Mutating a minibinder against a MarR-type protein

Target, an HTH marR-type domain-containing protein from Bacillota: MSLKNLSFKQAGEVVQSFATINKEIIKFTHQNASSLGLTVQQMGILNTIYAIPNITLKEISERLSVPKSTVSVNVDELVNLEFIERKQSDEDRREIKLKVTNQGQEASKKSIENSTSYKAMELALQQLQEDDVQTLLRIHKDLLISLQQFR

Starting minibinder, 93 residues: SSSDPIDIRLIYYQQNLTPKDLERALKDELEKVEESKDLDLINELYEAAALLLKEIEEEIKKYPDDSPEAKELKKSAAVVRSALEELEKIRRQ

Predicted complex (target, then binder):
């Protein structure tokens, strides 16, 4: 039978499989952020600033698909924790540029190098053949492209 | 110290950096390593960038030449290639 005979039930099973796996991955992300004294949002914002020096609130908001007001609240907290510093742009005084402090750089490096979700995934993938992993990645890419076309 | 280089390969993959973001990150790292005058840090960044370039060039081969994916990866490769040229100049000083 062709792929056009796939049922609504199978579509639901695939959606639930993604949700279940993502839920398990998020648990590791929460553990990692908690070990740094951060929320998951704060850790994500910190890591973005670390990777892209002098990034603005607007750019973070666009990159993470998070409202600028939410980014601003989390940036305020990261400044209070002394992980980042804020600098007003000379070119546009409404534009705030962000960079990590030494303390923030160390926290971000630790977060990235010790990502428990990546370590757990690495162990989980040991149960699979390399060809299966490549097939999985290809299928994920094909699904992403198809889903983006329907929006 | 403040001169410790970022692992650009790890950041590129984990942060899914656009070519523009990658360029900003590499320019910052180039400035840091040049100011440090630390040959070990310069060589460390060079080796990471060289490996990243090889990985991006291999990834390009997985796509049709005119695909959006290949075009984006070629922009990233060009950024890394430019950084390697700058690192070569710094090393010869």
């Amino acid at each position: 039978m062709s792929l056009k005979n796939l049922s609504f039930k199978q579509a639901g099973e695939v959606v639930q499989s993604f949700a279940t796996i993502n839920k398990e991955i998020i648990k590791f992300t929460h553990q990692n952020a908690s070990s740094l004294g951060l929320t998951v949002q704060q850790m994500g914002i910190l890591n973005t600033i670390y990777a892209i020096p002098n990034i603005t609130l607007k750019e973070i908001s666009e990159r993470l698909s998070v409202p600028k007001s939410t980014v601003s609240v989390n940036v305020d907290e990261l400044v209070n924790l002394e992980f980042i510093e804020r600098k007003q742009s000379d070119e546009d005084r409404r534009e705030i540029k962000l960079k990590v402090t030494n303390q923030g750089q160390e926290a971000s490096k630790k977060s990235i190098e010790n990502s428990t979700s990546y370590k757990a995934m690495e162990l989980a993938l040991q149960q699979l053949q390399e060809d299966d992993v490549q097939t999985l990645l290809r299928i994920h890419k094909d699904l992403l492209i198809s889903l983006q076309q329907f929006r | 110290s403040s001169s410790d280089p970022i692992d650009i390969r790890l950041i590129y993959y984990q942060q899914n950096l656009t070519p523009k973001d990658l360029e900003r990150a590499l320019k910052d790292e180039l400035e840091k390593v040049e100011e440090s005058k630390d040959l070990d840090l310069i060589n460390e960044l060079y080796e990471a960038a060289a490996l990243l370039l090889k990985e991006i060039e291999e990834e390009i081969k997985k796509y049709p030449d005119d695909s959006p994916e290949a075009k984006e990866l070629k922009k990233s490769a060009a950024v890394v290639r430019s950084a390697l040229e700058e690192l070569e100049k710094i090393r010869r000083q």

The site centres on target Y50, A51, I52 and P53, a largely nonpolar stretch where a helix runs into a loop. Binder I6, in the N-terminal loop, rests on Y50, while L10, I11, Q14 and Q15 in helix 1 together cover target Y50, A51, I112 and Y118. Binder L17 and helix 2 lie over target I52 and P53, with salt bridges from binder D21 to target R63 and from binder R24 to target E59.

All structures and binding changes here are computed, not measured. Mutations are always in the binder, and each variant is compared with its parent, the best design so far.

A25G is expected to leave affinity about the same. The helix 2 alanine only grazes target A51 and P53, as does glycine, so the methyl group seems to add little. The starting design remains the parent.

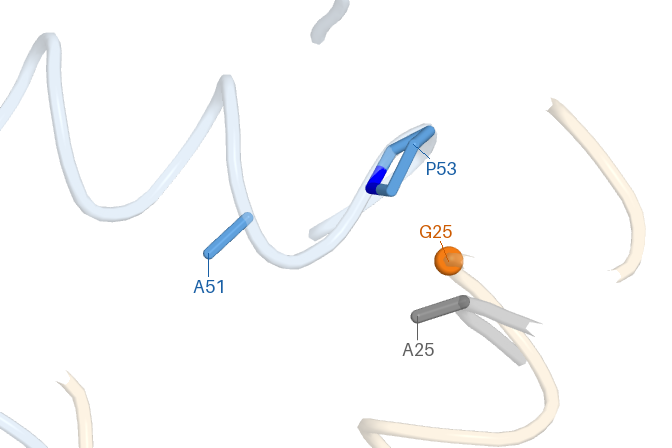
A25G beside target A51 and P53, with the old side chain in gray, the new in orange and target residues in blue. In every panel, a dashed line is a polar contact in that particular model; the text follows the consensus of the predictions, so the two can differ.

I11F with R24Y is expected to reduce affinity. In the parent, I11 sits against target Y50, A51 and I112, and R24 lies on target I52 while pairing with E59. The variant cannot be placed reliably, so its contacts are unknown. Crowding by phenylalanine and loss of the arginine's charge are both possible causes.

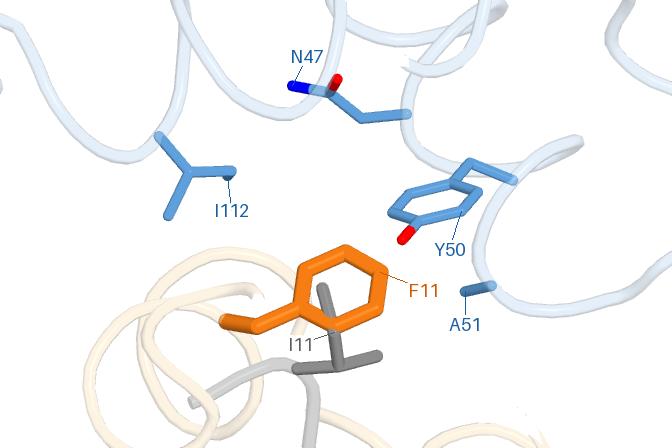
I11F with target N47, Y50, A51 and I112.

Combining I11V and D21A also lowers predicted affinity, again with an uncertain binding pose. Valine shortens the helix 1 side chain, and alanine cannot form the aspartate's salt bridge to target R63. This variant does not separate the two effects.

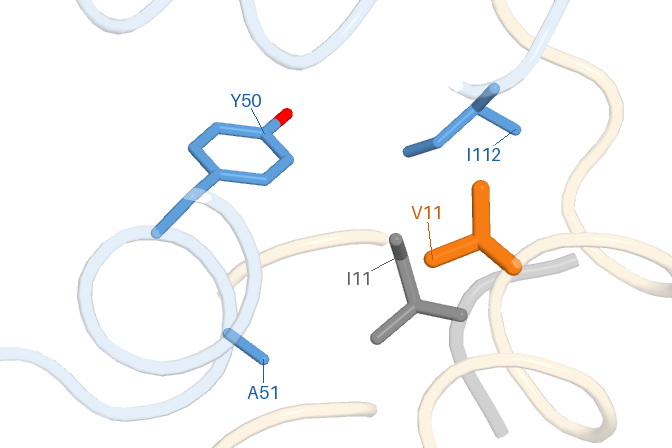
I11V with target Y50, A51 and I112.

For Q15S plus R24W, the expectation is reduced affinity. The parent's Q15 touches target A51 and has a backbone hydrogen bond with target R63. Serine offers less packing surface, and tryptophan has no charge to pair with target E59, but without a dependable pose these explanations are tentative.

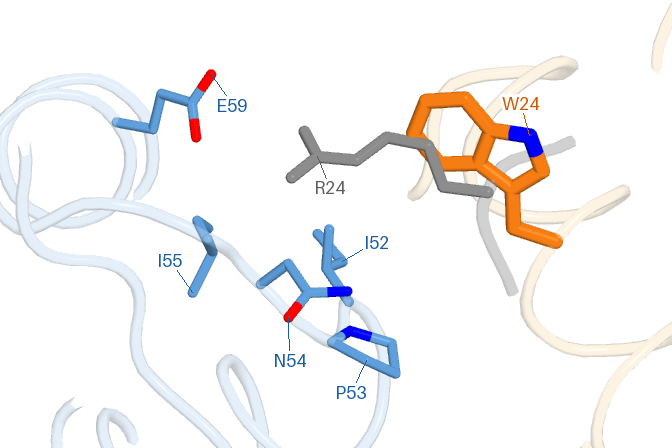
R24W with target I52, P53, N54, I55 and E59.

I6A with I11L makes no appreciable difference to predicted affinity. Alanine lets go of target Y50, and leucine keeps target Y50 and A51 but loses I112. Binder Q15 picks up target N47. Either the lost contacts matter little or the changes offset each other, and the parent stays.

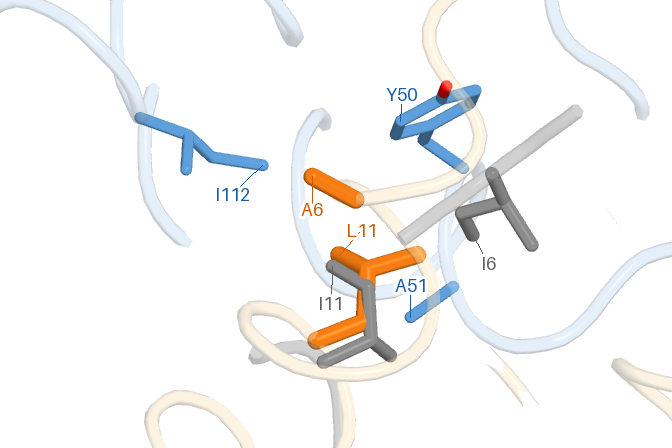
I11L and I6A with target Y50, A51 and I112.

Together, I6M and L10K are expected to enhance affinity. Methionine preserves the contact with target Y50. Lysine lies against target I112 as leucine did and adds a salt bridge to target E113, a dual role suited to its long aliphatic stem and charged tip. Binder Q15 gains target N47, while binder D7 comes near the like charge of E113. The bridge may contribute, though neither mutation is tested alone. Both are carried forward.

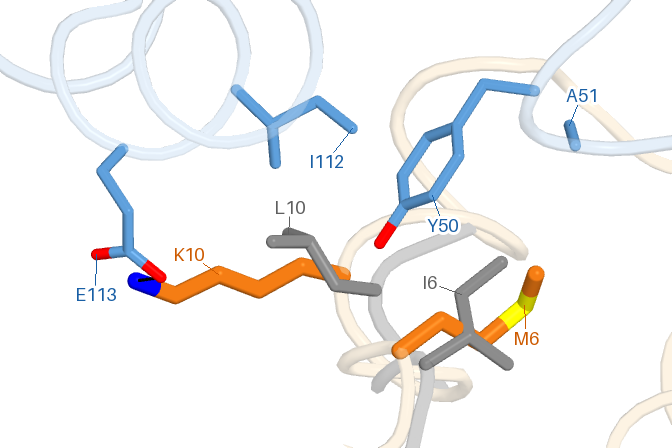
L10K and I6M with target Y50, A51, I112 and E113.

D21E and D28H, both in helix 2, enhance predicted affinity further and join the parent. Glutamate keeps the aspartate's packing on target I52 and its bridge to R63, and histidine takes over the contact with target P53. Elsewhere, binder D7 moves clear of target E113, and binder Q15 leaves target N47. Since the mutated residues keep their partners, their contacts do not explain the gain.

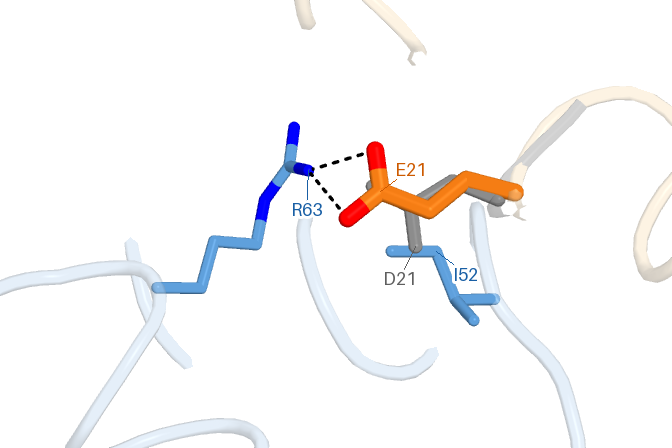
D21E with target I52 and R63.

I11V on its own is expected to enhance affinity greatly, and this variant becomes the parent. Isoleucine touched target Y50, A51 and I112, whereas valine touches only A51. New contacts appear elsewhere: binder S2 meets target N102, binder P5 makes a backbone hydrogen bond with target K109, and binder Q15 regains target N47. The smaller side chain may let the surrounding binder settle more closely. The earlier loss with I11V and D21A now points toward D21A, although the parent was different then.

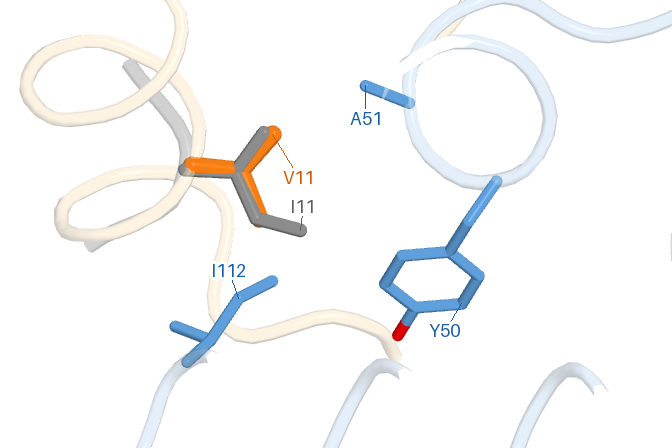
I11V with target Y50, A51 and I112.

Predicted affinity holds about level with Q15V, which is not kept. Valine gives up the glutamine's packing on target N47 and its side-chain hydrogen bond to R63, but retains target A51 and the backbone bond with R63. Binder N16 adds another backbone bond with R63. That may help offset losses that also include binder P5 with target K109, binder M6 with target A51, and binder K10 with target I112.

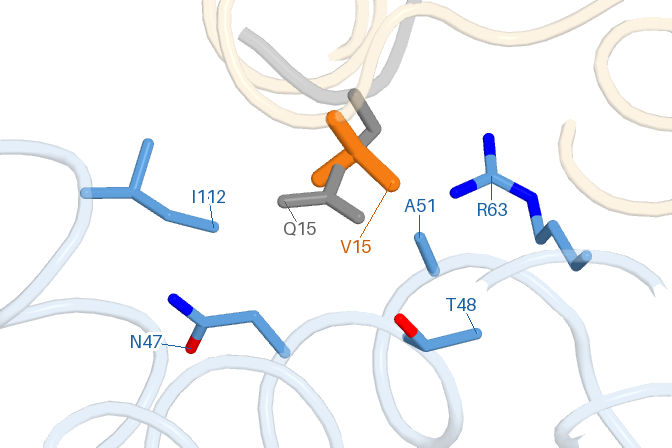
Q15V with target N47, T48, A51, R63 and I112.

S2L with M6V, both in the N-terminal loop, is expected to reduce affinity. Serine rested on target N102 and had a backbone hydrogen bond with target Q105, while leucine merely brushes N102. Valine reaches target Y50 but, unlike methionine, not A51. Binder P5 also loses its bond with target K109. A new salt bridge from binder D4 to K109 and a hydrogen bond from binder R24 to the target N54 backbone apparently do not compensate.

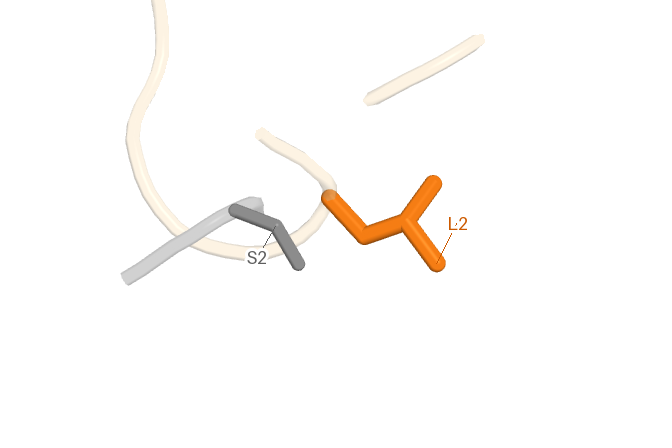
S2L, with the old binder superimposed on the new pose and no target residue near enough to draw.

A large reduction in affinity is predicted for M6Y with L17M. Tyrosine keeps target Y50 and A51 and even adds a hydrogen bond to the A51 backbone, and binder R24 bonds to the target N54 backbone. However, residue 17, in the loop after helix 1, shifts from target I52 to A51, and binder S2 and P5 lose their hold on target N102, Q105 and K109. These losses may outweigh the new bonds, and either mutation could be responsible.

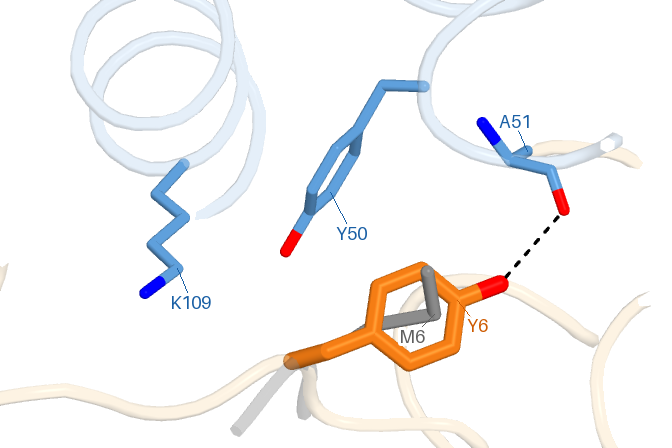
M6Y with target Y50, A51 and K109.

Pairing Y13H with Q15V is expected to reduce affinity. The helix 1 tyrosine only skimmed target Y118, and histidine finds no lasting partner. Valine again keeps target A51 and the backbone bond with R63. Binder S2 and P5 lose their contacts, while binder D4, N16 and R24 gain target K109, R63 and P53, respectively. Because Q15V alone was neutral, Y13H or the combination is the likely cause, despite how little residue 13 touches.

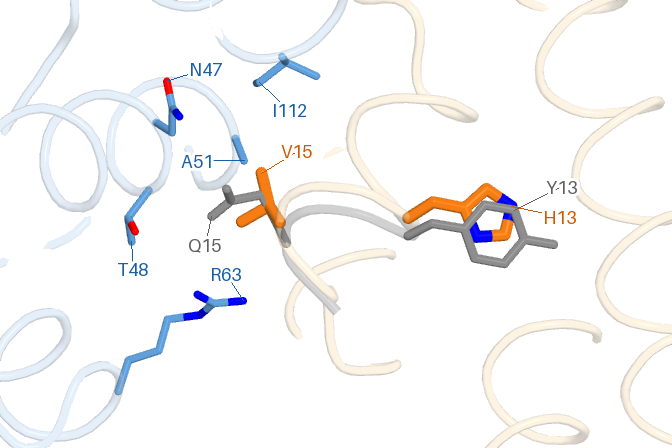
Q15V and Y13H with target N47, T48, A51, R63 and I112.

S1R with Q15M leaves expected affinity essentially unchanged. Residue 1 stays at the fringe of target Q105. Methionine adds target T48 and I112 to the glutamine's N47 and A51, but sacrifices the side-chain hydrogen bond to target R63. Binder D7 and K10 gain hydrogen bonds with target E113, while K10 comes off target I112. The exchanges appear to balance, and the parent is retained.

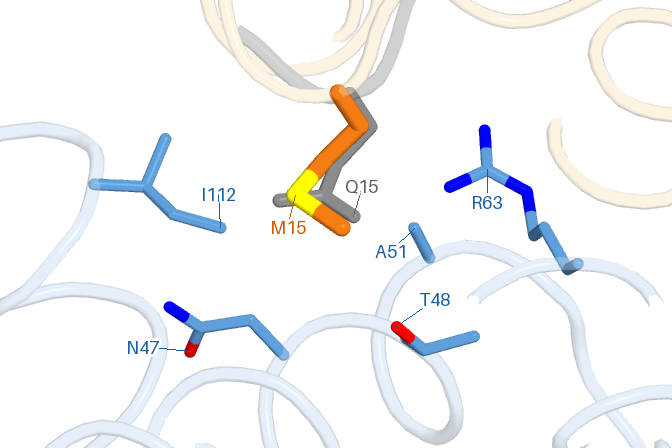
Q15M with target N47, T48, A51, R63 and I112.

With P5Y and L17Q, affinity is predicted to fall. Tyrosine maintains the proline's backbone hydrogen bond with target K109. Glutamine trades the leucine's nonpolar contact with target I52 for a hydrogen bond to the target A51 backbone. Binder S2 leaves target N102 and Q105, and binder K10 leaves target I112, though it and binder D7 gain bonds with target E113. Losing I52 is a plausible cost, shared with the L17M variant, but neither case isolates it.

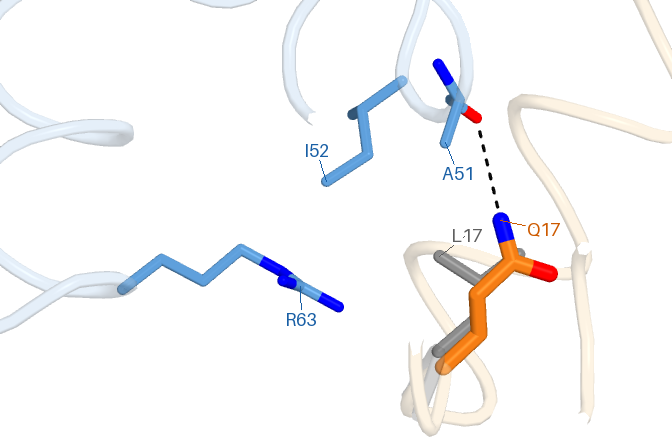
L17Q with target A51, I52 and R63.

S2A plus R24K is expected to reduce affinity. Alanine preserves the serine's contacts with target N102 and Q105. Lysine, despite keeping the charge, hardly reaches target I52 and E59, where arginine packed and formed a salt bridge. Binder D4 replaces P5 as the partner of target K109, and binder K10 loses target I112. The shorter reach of lysine is the more apparent explanation, though S2A cannot be excluded.

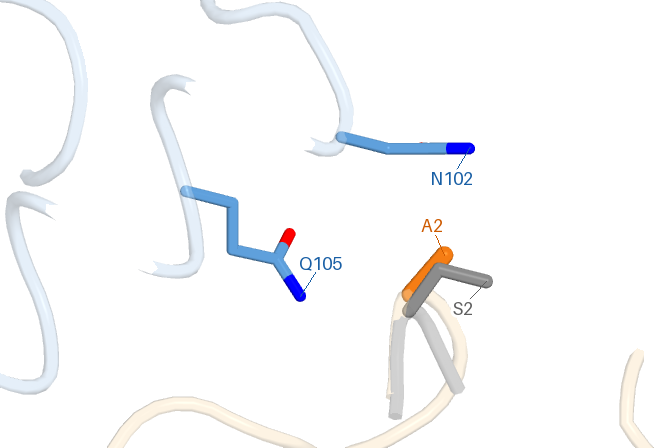
S2A with target N102 and Q105.

The best design carries I6M, L10K, I11V, D21E and D28H. Its interface is confidently modelled, and its affinity is expected to be greatly enhanced over the start.

Final sequence: SSSDPMDIRKVYYQQNLTPKELERALKHELEKVEESKDLDLINELYEAAALLLKEIEEEIKKYPDDSPEAKELKKSAAVVRSALEELEKIRRQ

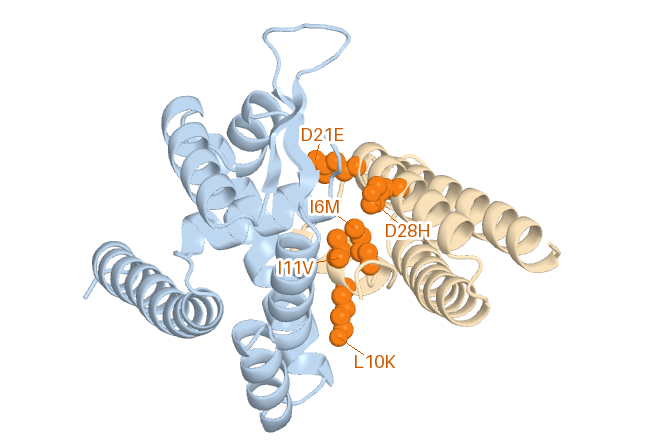
The whole final complex, with the target in pale blue, the binder in pale orange and side chains that differ from the start as orange spheres.

The predictions favor a binder that covers target Y50 through P53 with well-sized side chains. The clearest preference is for a small, nonpolar valine at binder position 11, facing target A51. Around it, the favored design has flexible M6 on target Y50 and A51, leucine 17 on target I52, and H28 on target P53. Binder K10 and Q14 cover target I112, although the lysine's bridge to target E113 is absent from the final model. Position 15 accepts glutamine, valine or methionine.

In helix 2, the predictions favor complementary charges with long reach: glutamate 21 for target R63 and arginine 24 for target E59. They also favor an N-terminal loop lying along target N102, Q105 and K109, with a small residue at position 2. Changes to avoid, each seen only alongside another mutation, include aromatics at binder positions 6 and 11, removal of the acid at 21, and replacement of L17 or R24. An added hydrogen bond or salt bridge does not by itself mean higher predicted affinity when existing contacts are lost.